Designing an antibody against a DUF433 domain-containing protein

The target is a DUF433 domain-containing protein from Planctomycetia, with the sequence: MPGSVPSARERTAWFLGTPALWPAWPFLPLVRRSQRRLELGVMIDSRSLGLTGRSATVFLANLLALPATLNEFLALPRETFDSAEEVAGAGWCVD

The starting antibody Fv, numbered sequentially along each chain (H: for heavy, L: for light, with target residues unprefixed), is: VH: QVQLVQSGAEVKKPGASVKVSCKASGYTLMRAQLNWVRQATGQGLEWMGWMFPESGGTGYAQKFQGRVTMTRNTSISTAYMELSSLRSEDTAVYYCARELFNLAAFRRDGMDVWGQGTTVTVSS VL: QSVLTQPPSVSAAPGQKVTISCSGSSSNIGFFGVYWYQQLPGTAPKLLIYSNSNRPSGIPDRFSGSKSGTSATLGITGLQTGDEADYYCGTQDASSPGVTVFGGGTKLTVL

Every structure here is predicted, and every binding outcome is computed from those structures rather than measured.

1. Swapping H:M30->F, H:E54->Q, H:F106->R and H:R107->E together makes predicted binding much weaker. In the starting design, H:E54 hydrogen-bonds to the backbone of L70 and H:F106 rests against P29, while the other two residues make little contact. The variant cannot be placed reliably on the target, so the cause stays open. The starting design remains the reference, our best so far.

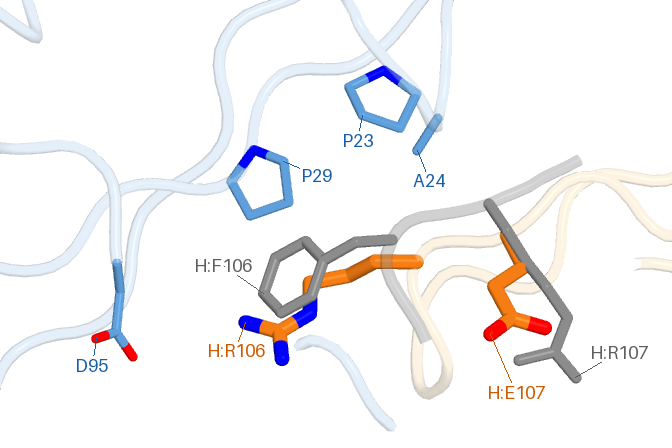
H:F106->R and H:R107->E are overlaid on the earlier pose near P23, A24, P29 and D95, with old side chains gray, new ones orange and target residues blue. These views use one predicted model apiece and draw its polar contacts as dashes; only those that persist from model to model count as bonds in the text.

2. Against the target, the H:F106->L form is predicted to perform on a par with the reference. Leucine sits against P29 just as phenylalanine does, suggesting that this CDR-H3 contact does not require an aromatic ring. The swap is not kept.

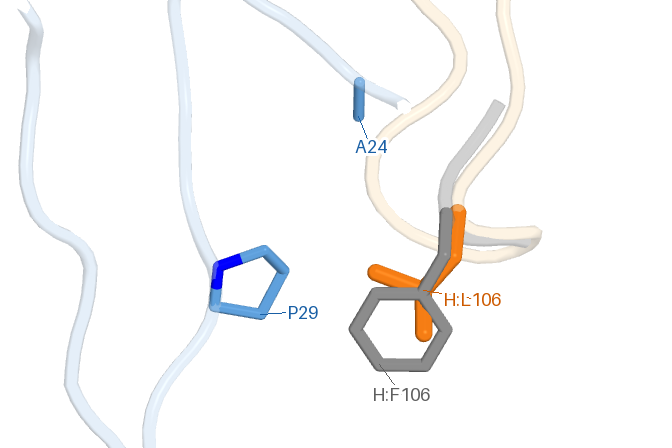
H:F106->L is shown beside A24 and P29.

3. Summary for H:F101->I: a predicted improvement. In CDR-H3, phenylalanine lies against W25 and P26, whereas isoleucine meets A24, P26 and F27. Both are hydrophobic, so the gain probably comes from shape, with the smaller, branched side chain fitting this stretch better. This design becomes the reference.

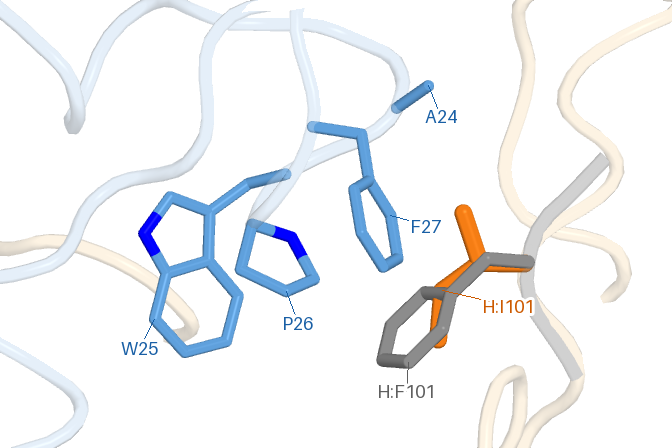
H:F101->I is shown with A24, W25, P26 and F27.

4. Applying H:L103->Y, L:F31->Y and L:A94->D yields a much looser binder in the prediction. The antibody adopts a different pose: H:Y103 leaves F27 and hydrogen-bonds to the P67 backbone, L:Y31 moves from L21 to L51, and L:D94 finds no stable partner. Added polarity may suit the original hydrophobic contacts poorly, though no swap is tested alone. All three are dropped.

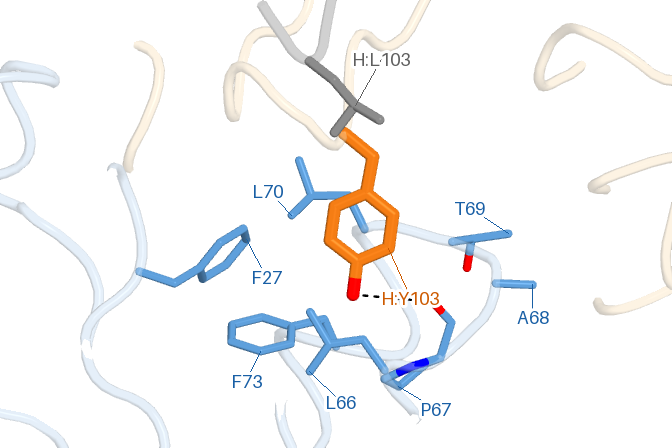
H:L103->Y is shown near F27, L66, P67 and L70, with the old binder overlaid on the new pose.

5. Combining H:S55->F, H:L103->F, H:F106->Y and L:S96->N leaves predicted binding about the same. The rings reach further, H:F55 to F27, L51 and L70, and H:F103 to L63, while H:Y106 hydrogen-bonds to the F27 backbone. However, the bonds from H:S55 to the L49 backbone and L:Q92 to the W22 backbone disappear. Gains and losses may cancel, and the reference stands.

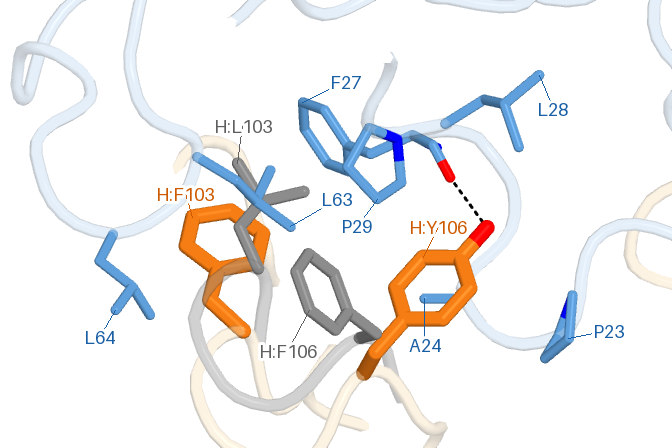
H:F106->Y and H:L103->F are shown among P23, A24, F27, P29 and L63.

6. The form carrying H:F106->K, L:Q92->D and L:A94->S is predicted to perform far worse than the reference. It has no dependable pose. Aspartate is shorter than glutamine and lacks its hydrogen-bond donor, so it might lose the link from CDR-L3 to the W22 backbone, but that is conjecture. Nothing is kept.

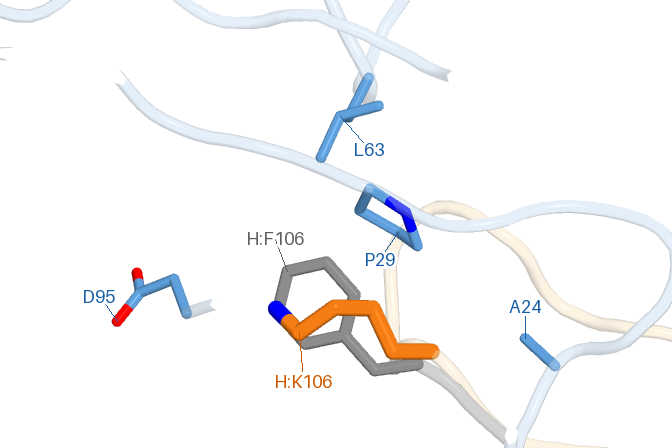
H:F106->K is overlaid on the earlier pose near A24, P29, L63 and D95.

7. Summary for H:M30->F, H:A104->R and L:A94->S: a large predicted setback. In the reference, H:M30 of CDR-H1 nestles among F27, A68, T69, L70 and F73, but here phenylalanine retains only T69. H:R104 and L:S94 merely graze the target, and H:R108 loses its hydrogen bond to the W25 backbone. These losses plausibly explain the result without identifying the swap responsible. The reference is unchanged.

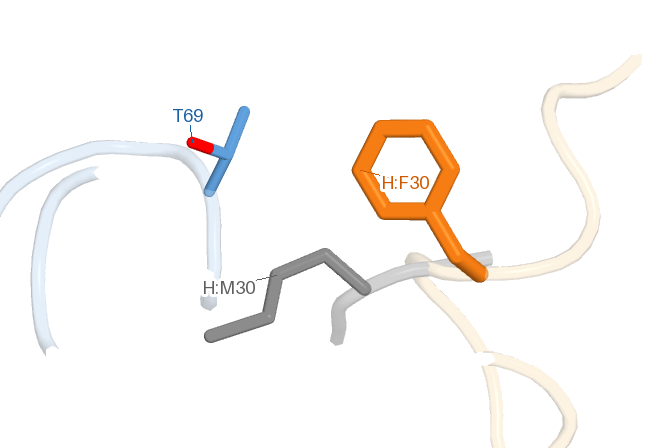
H:M30->F is shown beside T69, with the old binder overlaid on the new pose.

8. Introducing H:M30->T, H:R31->I and H:R108->A is expected to yield a far looser binder. No convincing pose emerges. Threonine may be too small and polar for the patch under H:M30, and the other replacements cannot form the side-chain hydrogen bonds that arginine offers the backbone at P67 and W25. The swaps are discarded.

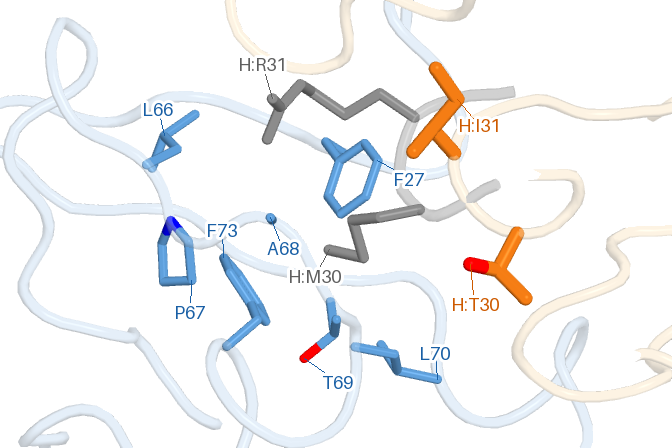
H:M30->T and H:R31->I are overlaid on the earlier pose near F27, P67, L70 and F73.

9. Together, H:M30->F, H:A104->R, H:F106->R and L:F31->I make predicted binding stronger. This time H:F30 covers the whole patch that methionine occupied. H:R104 lies along L63 and L64, while H:R106 keeps P29 and adds a salt bridge to D95, as suits a long side chain with a charged tip. L:I31 only brushes L21. Each heavy-chain swap has already appeared in a losing set, so context seems to matter. All four enter the new reference.

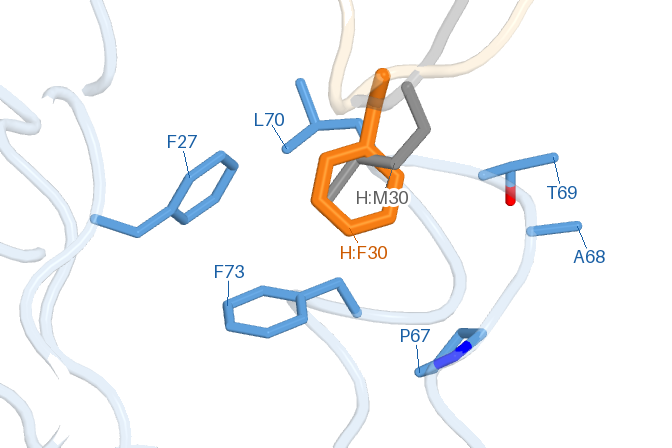
H:M30->F is shown among F27, A68, T69, L70 and F73.

10. With H:S55->R, H:G57->E, H:R104->E and H:R106->N, the modelled antibody performs far worse than the reference. It sits differently on the target, with H:E57 at T69 and L70 and H:N106 at R78. Gone are the H:S55 bond to L49, the H:R104 packing and the D95 salt bridge, and the new contacts apparently fail to compensate. The reference holds.

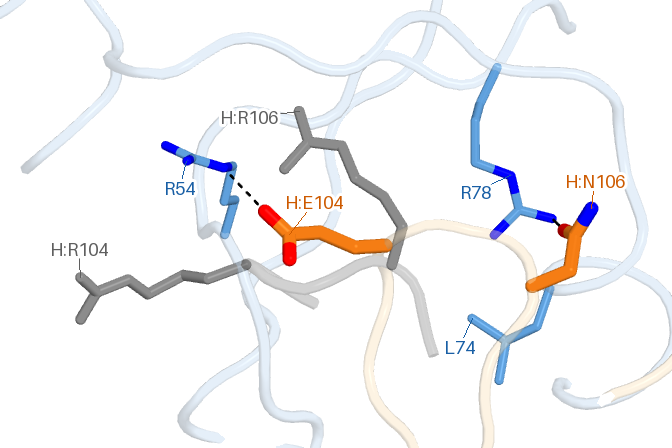
H:R106->N and H:R104->E are shown near R54, L74 and R78, with the old binder overlaid on the new pose.

11. Summary for H:R31->L, H:Q33->S and L:Q92->R: a computed improvement. Where glutamine bonds only to the W22 backbone, L:R92 reaches that of A20, W22 and P23, probably because arginine can donate to several carbonyls at once. H:R108 also gains a backbone bond with P23. These additions may outweigh H:L31 giving up L66 and the P67 bond while keeping F27. H:S33 makes no lasting contact. The set becomes the reference.

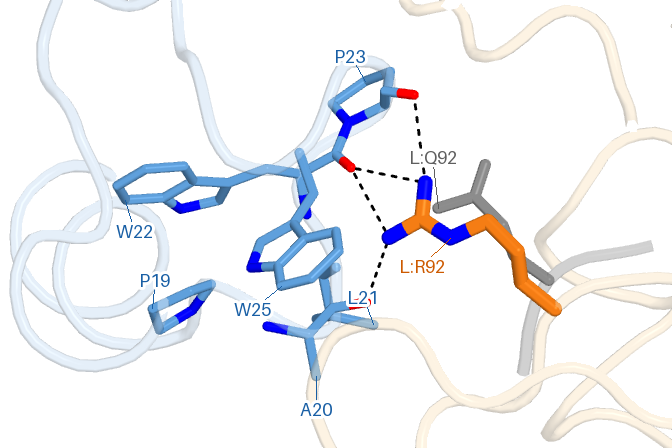
L:Q92->R is shown beside A20, W22 and P23.

12. Applied to this binder, H:F52->S, H:G57->L, H:R106->N and H:R108->M yield much looser predicted binding. The pose is too uncertain to read, but plenty is at risk: the H:F52 ring against W25, P26 and L49, the close backbone pairing of H:G57 with L49, the D95 salt bridge, and the hold of H:R108 on W25. None carries forward.

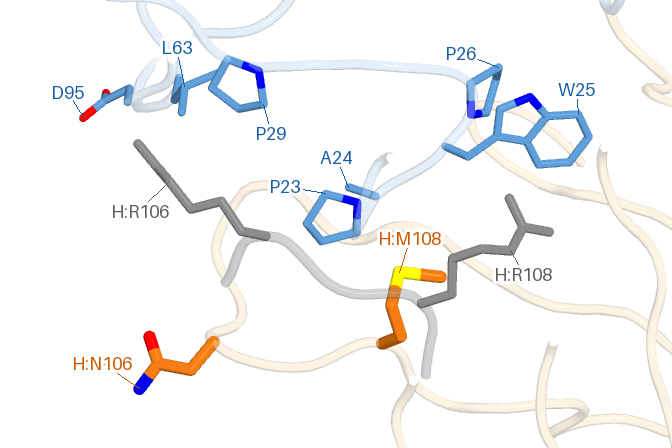
H:R106->N and H:R108->M are overlaid on the earlier pose near P23, W25, P29 and D95.

13. Swapping H:E54->D, H:R104->K and L:P97->A makes computed binding much weaker. Although the changes look mild, no trustworthy pose results. Aspartate may fall short of the L70 backbone, and alanine lacks the rigid ring that L:P97 sets against P19, A20 and W25. The reference stays.

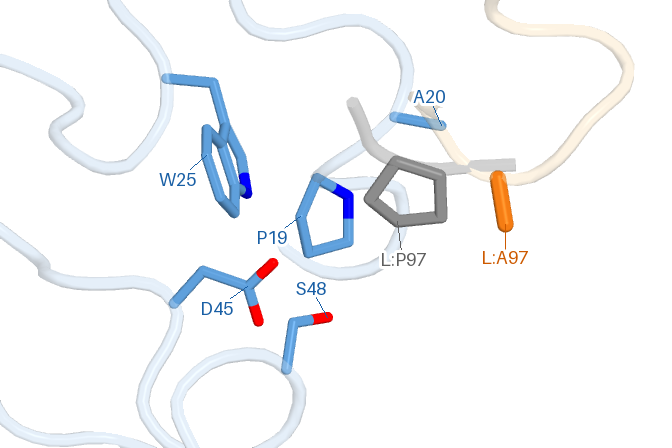
L:P97->A is shown with P19, A20, W25, D45 and S48.

14. Against the target, the form with H:F30->I, H:W50->A, H:I101->L and H:R106->K is expected to perform far worse than the reference. H:A50 loses the tryptophan's contacts with W25 and S48, H:I30 lets go of A68 and F73, and H:L101 trades A24 and P26 for W25. H:K106 still pairs with D95, so lost packing seems the likelier cause. The set is rejected.

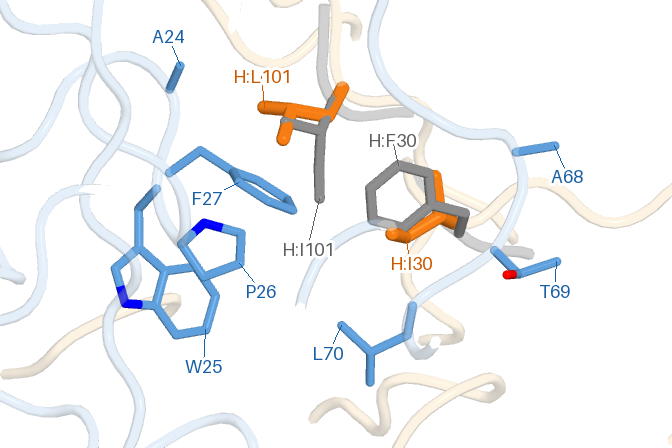
H:F30->I and H:I101->L are shown near W25, F27, T69 and L70.

15. Summary for H:R104->K: a neutral change in the prediction. Lysine keeps the positive charge and the L64 contact, though not L63. This suggests that the setback in step 13 comes from its other swaps or from the combination. Arginine stays in the reference.

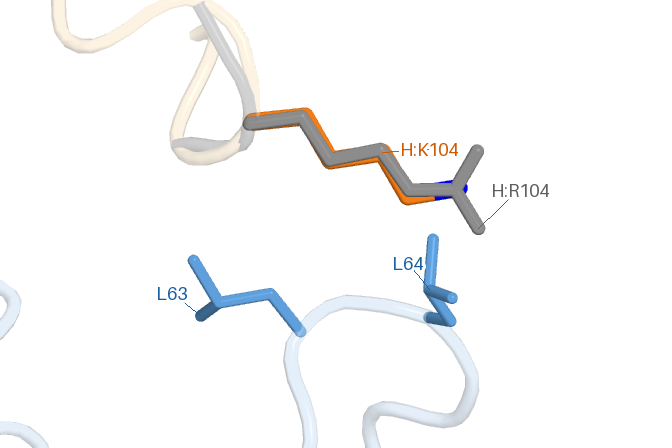
H:R104->K is shown beside L63 and L64.

16. Applying H:F52->S, H:L103->K and L:S96->R is predicted to yield a far looser binder. Without a reliable pose, only the old contacts offer clues. Serine again removes the H:F52 ring, and lysine puts a charge where leucine meets the nonpolar F27, P29 and L63. L:S96 only skims A20, though arginine could crowd it. The swaps are dropped.

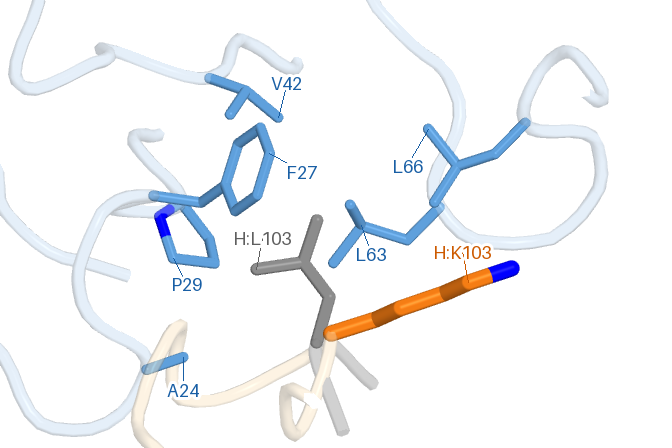
H:L103->K is overlaid on the earlier pose near F27, P29, L63 and L66.

The best design comes from step 11 and is predicted to bind far better than the start. It carries H:M30->F, H:R31->L, H:Q33->S, H:F101->I, H:A104->R, H:F106->R, L:F31->I and L:Q92->R.

Its sequence is: VH: QVQLVQSGAEVKKPGASVKVSCKASGYTLFLASLNWVRQATGQGLEWMGWMFPESGGTGYAQKFQGRVTMTRNTSISTAYMELSSLRSEDTAVYYCARELINLRARRRDGMDVWGQGTTVTVSS VL: QSVLTQPPSVSAAPGQKVTISCSGSSSNIGIFGVYWYQQLPGTAPKLLIYSNSNRPSGIPDRFSGSKSGTSATLGITGLQTGDEADYYCGTRDASSPGVTVFGGGTKLTVL

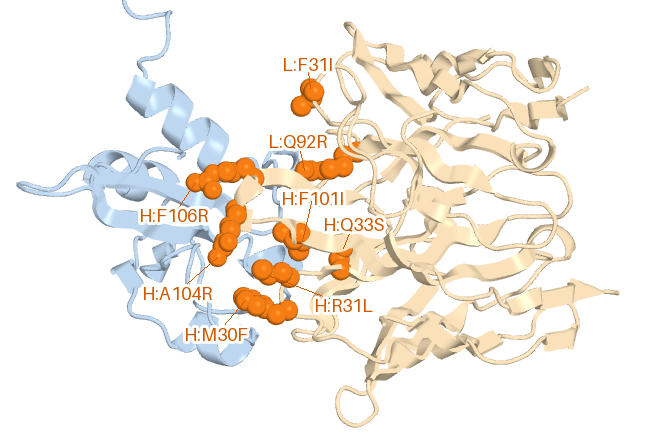
The final complex shows the target in pale blue, the binder in pale orange and the changed side chains as orange spheres.

For this target, the predictions favor hydrophobic cover from A24 to P29: aromatic H:W50 and H:F52 against W25, branched H:I101 over P26 and F27, and a nonpolar side chain such as H:L103. Of the kept swaps, only H:F101->I shows its benefit in isolation. H:F30 extends the cover to L70 and F73, while L:I31, L:F32 and L:P97 meet the helical P19 to L21 segment.

Around that core, the favored design hydrogen-bonds to the target's backbone, using L:R92 and H:R108 between A20 and W25, small H:S55 and H:G57 at L49, and H:E54 at L70. A long, positive side chain like H:R106 can reach D95, and lysine serves about as well as H:R104.

The predictions disfavor sets of swaps that shrink H:W50 or H:F52, replace H:R108 or L:P97, make H:L103 polar, or put an acid in the place of L:R92. Those warnings all come from combined changes, and a swap that appears in a losing set can still belong in a better design.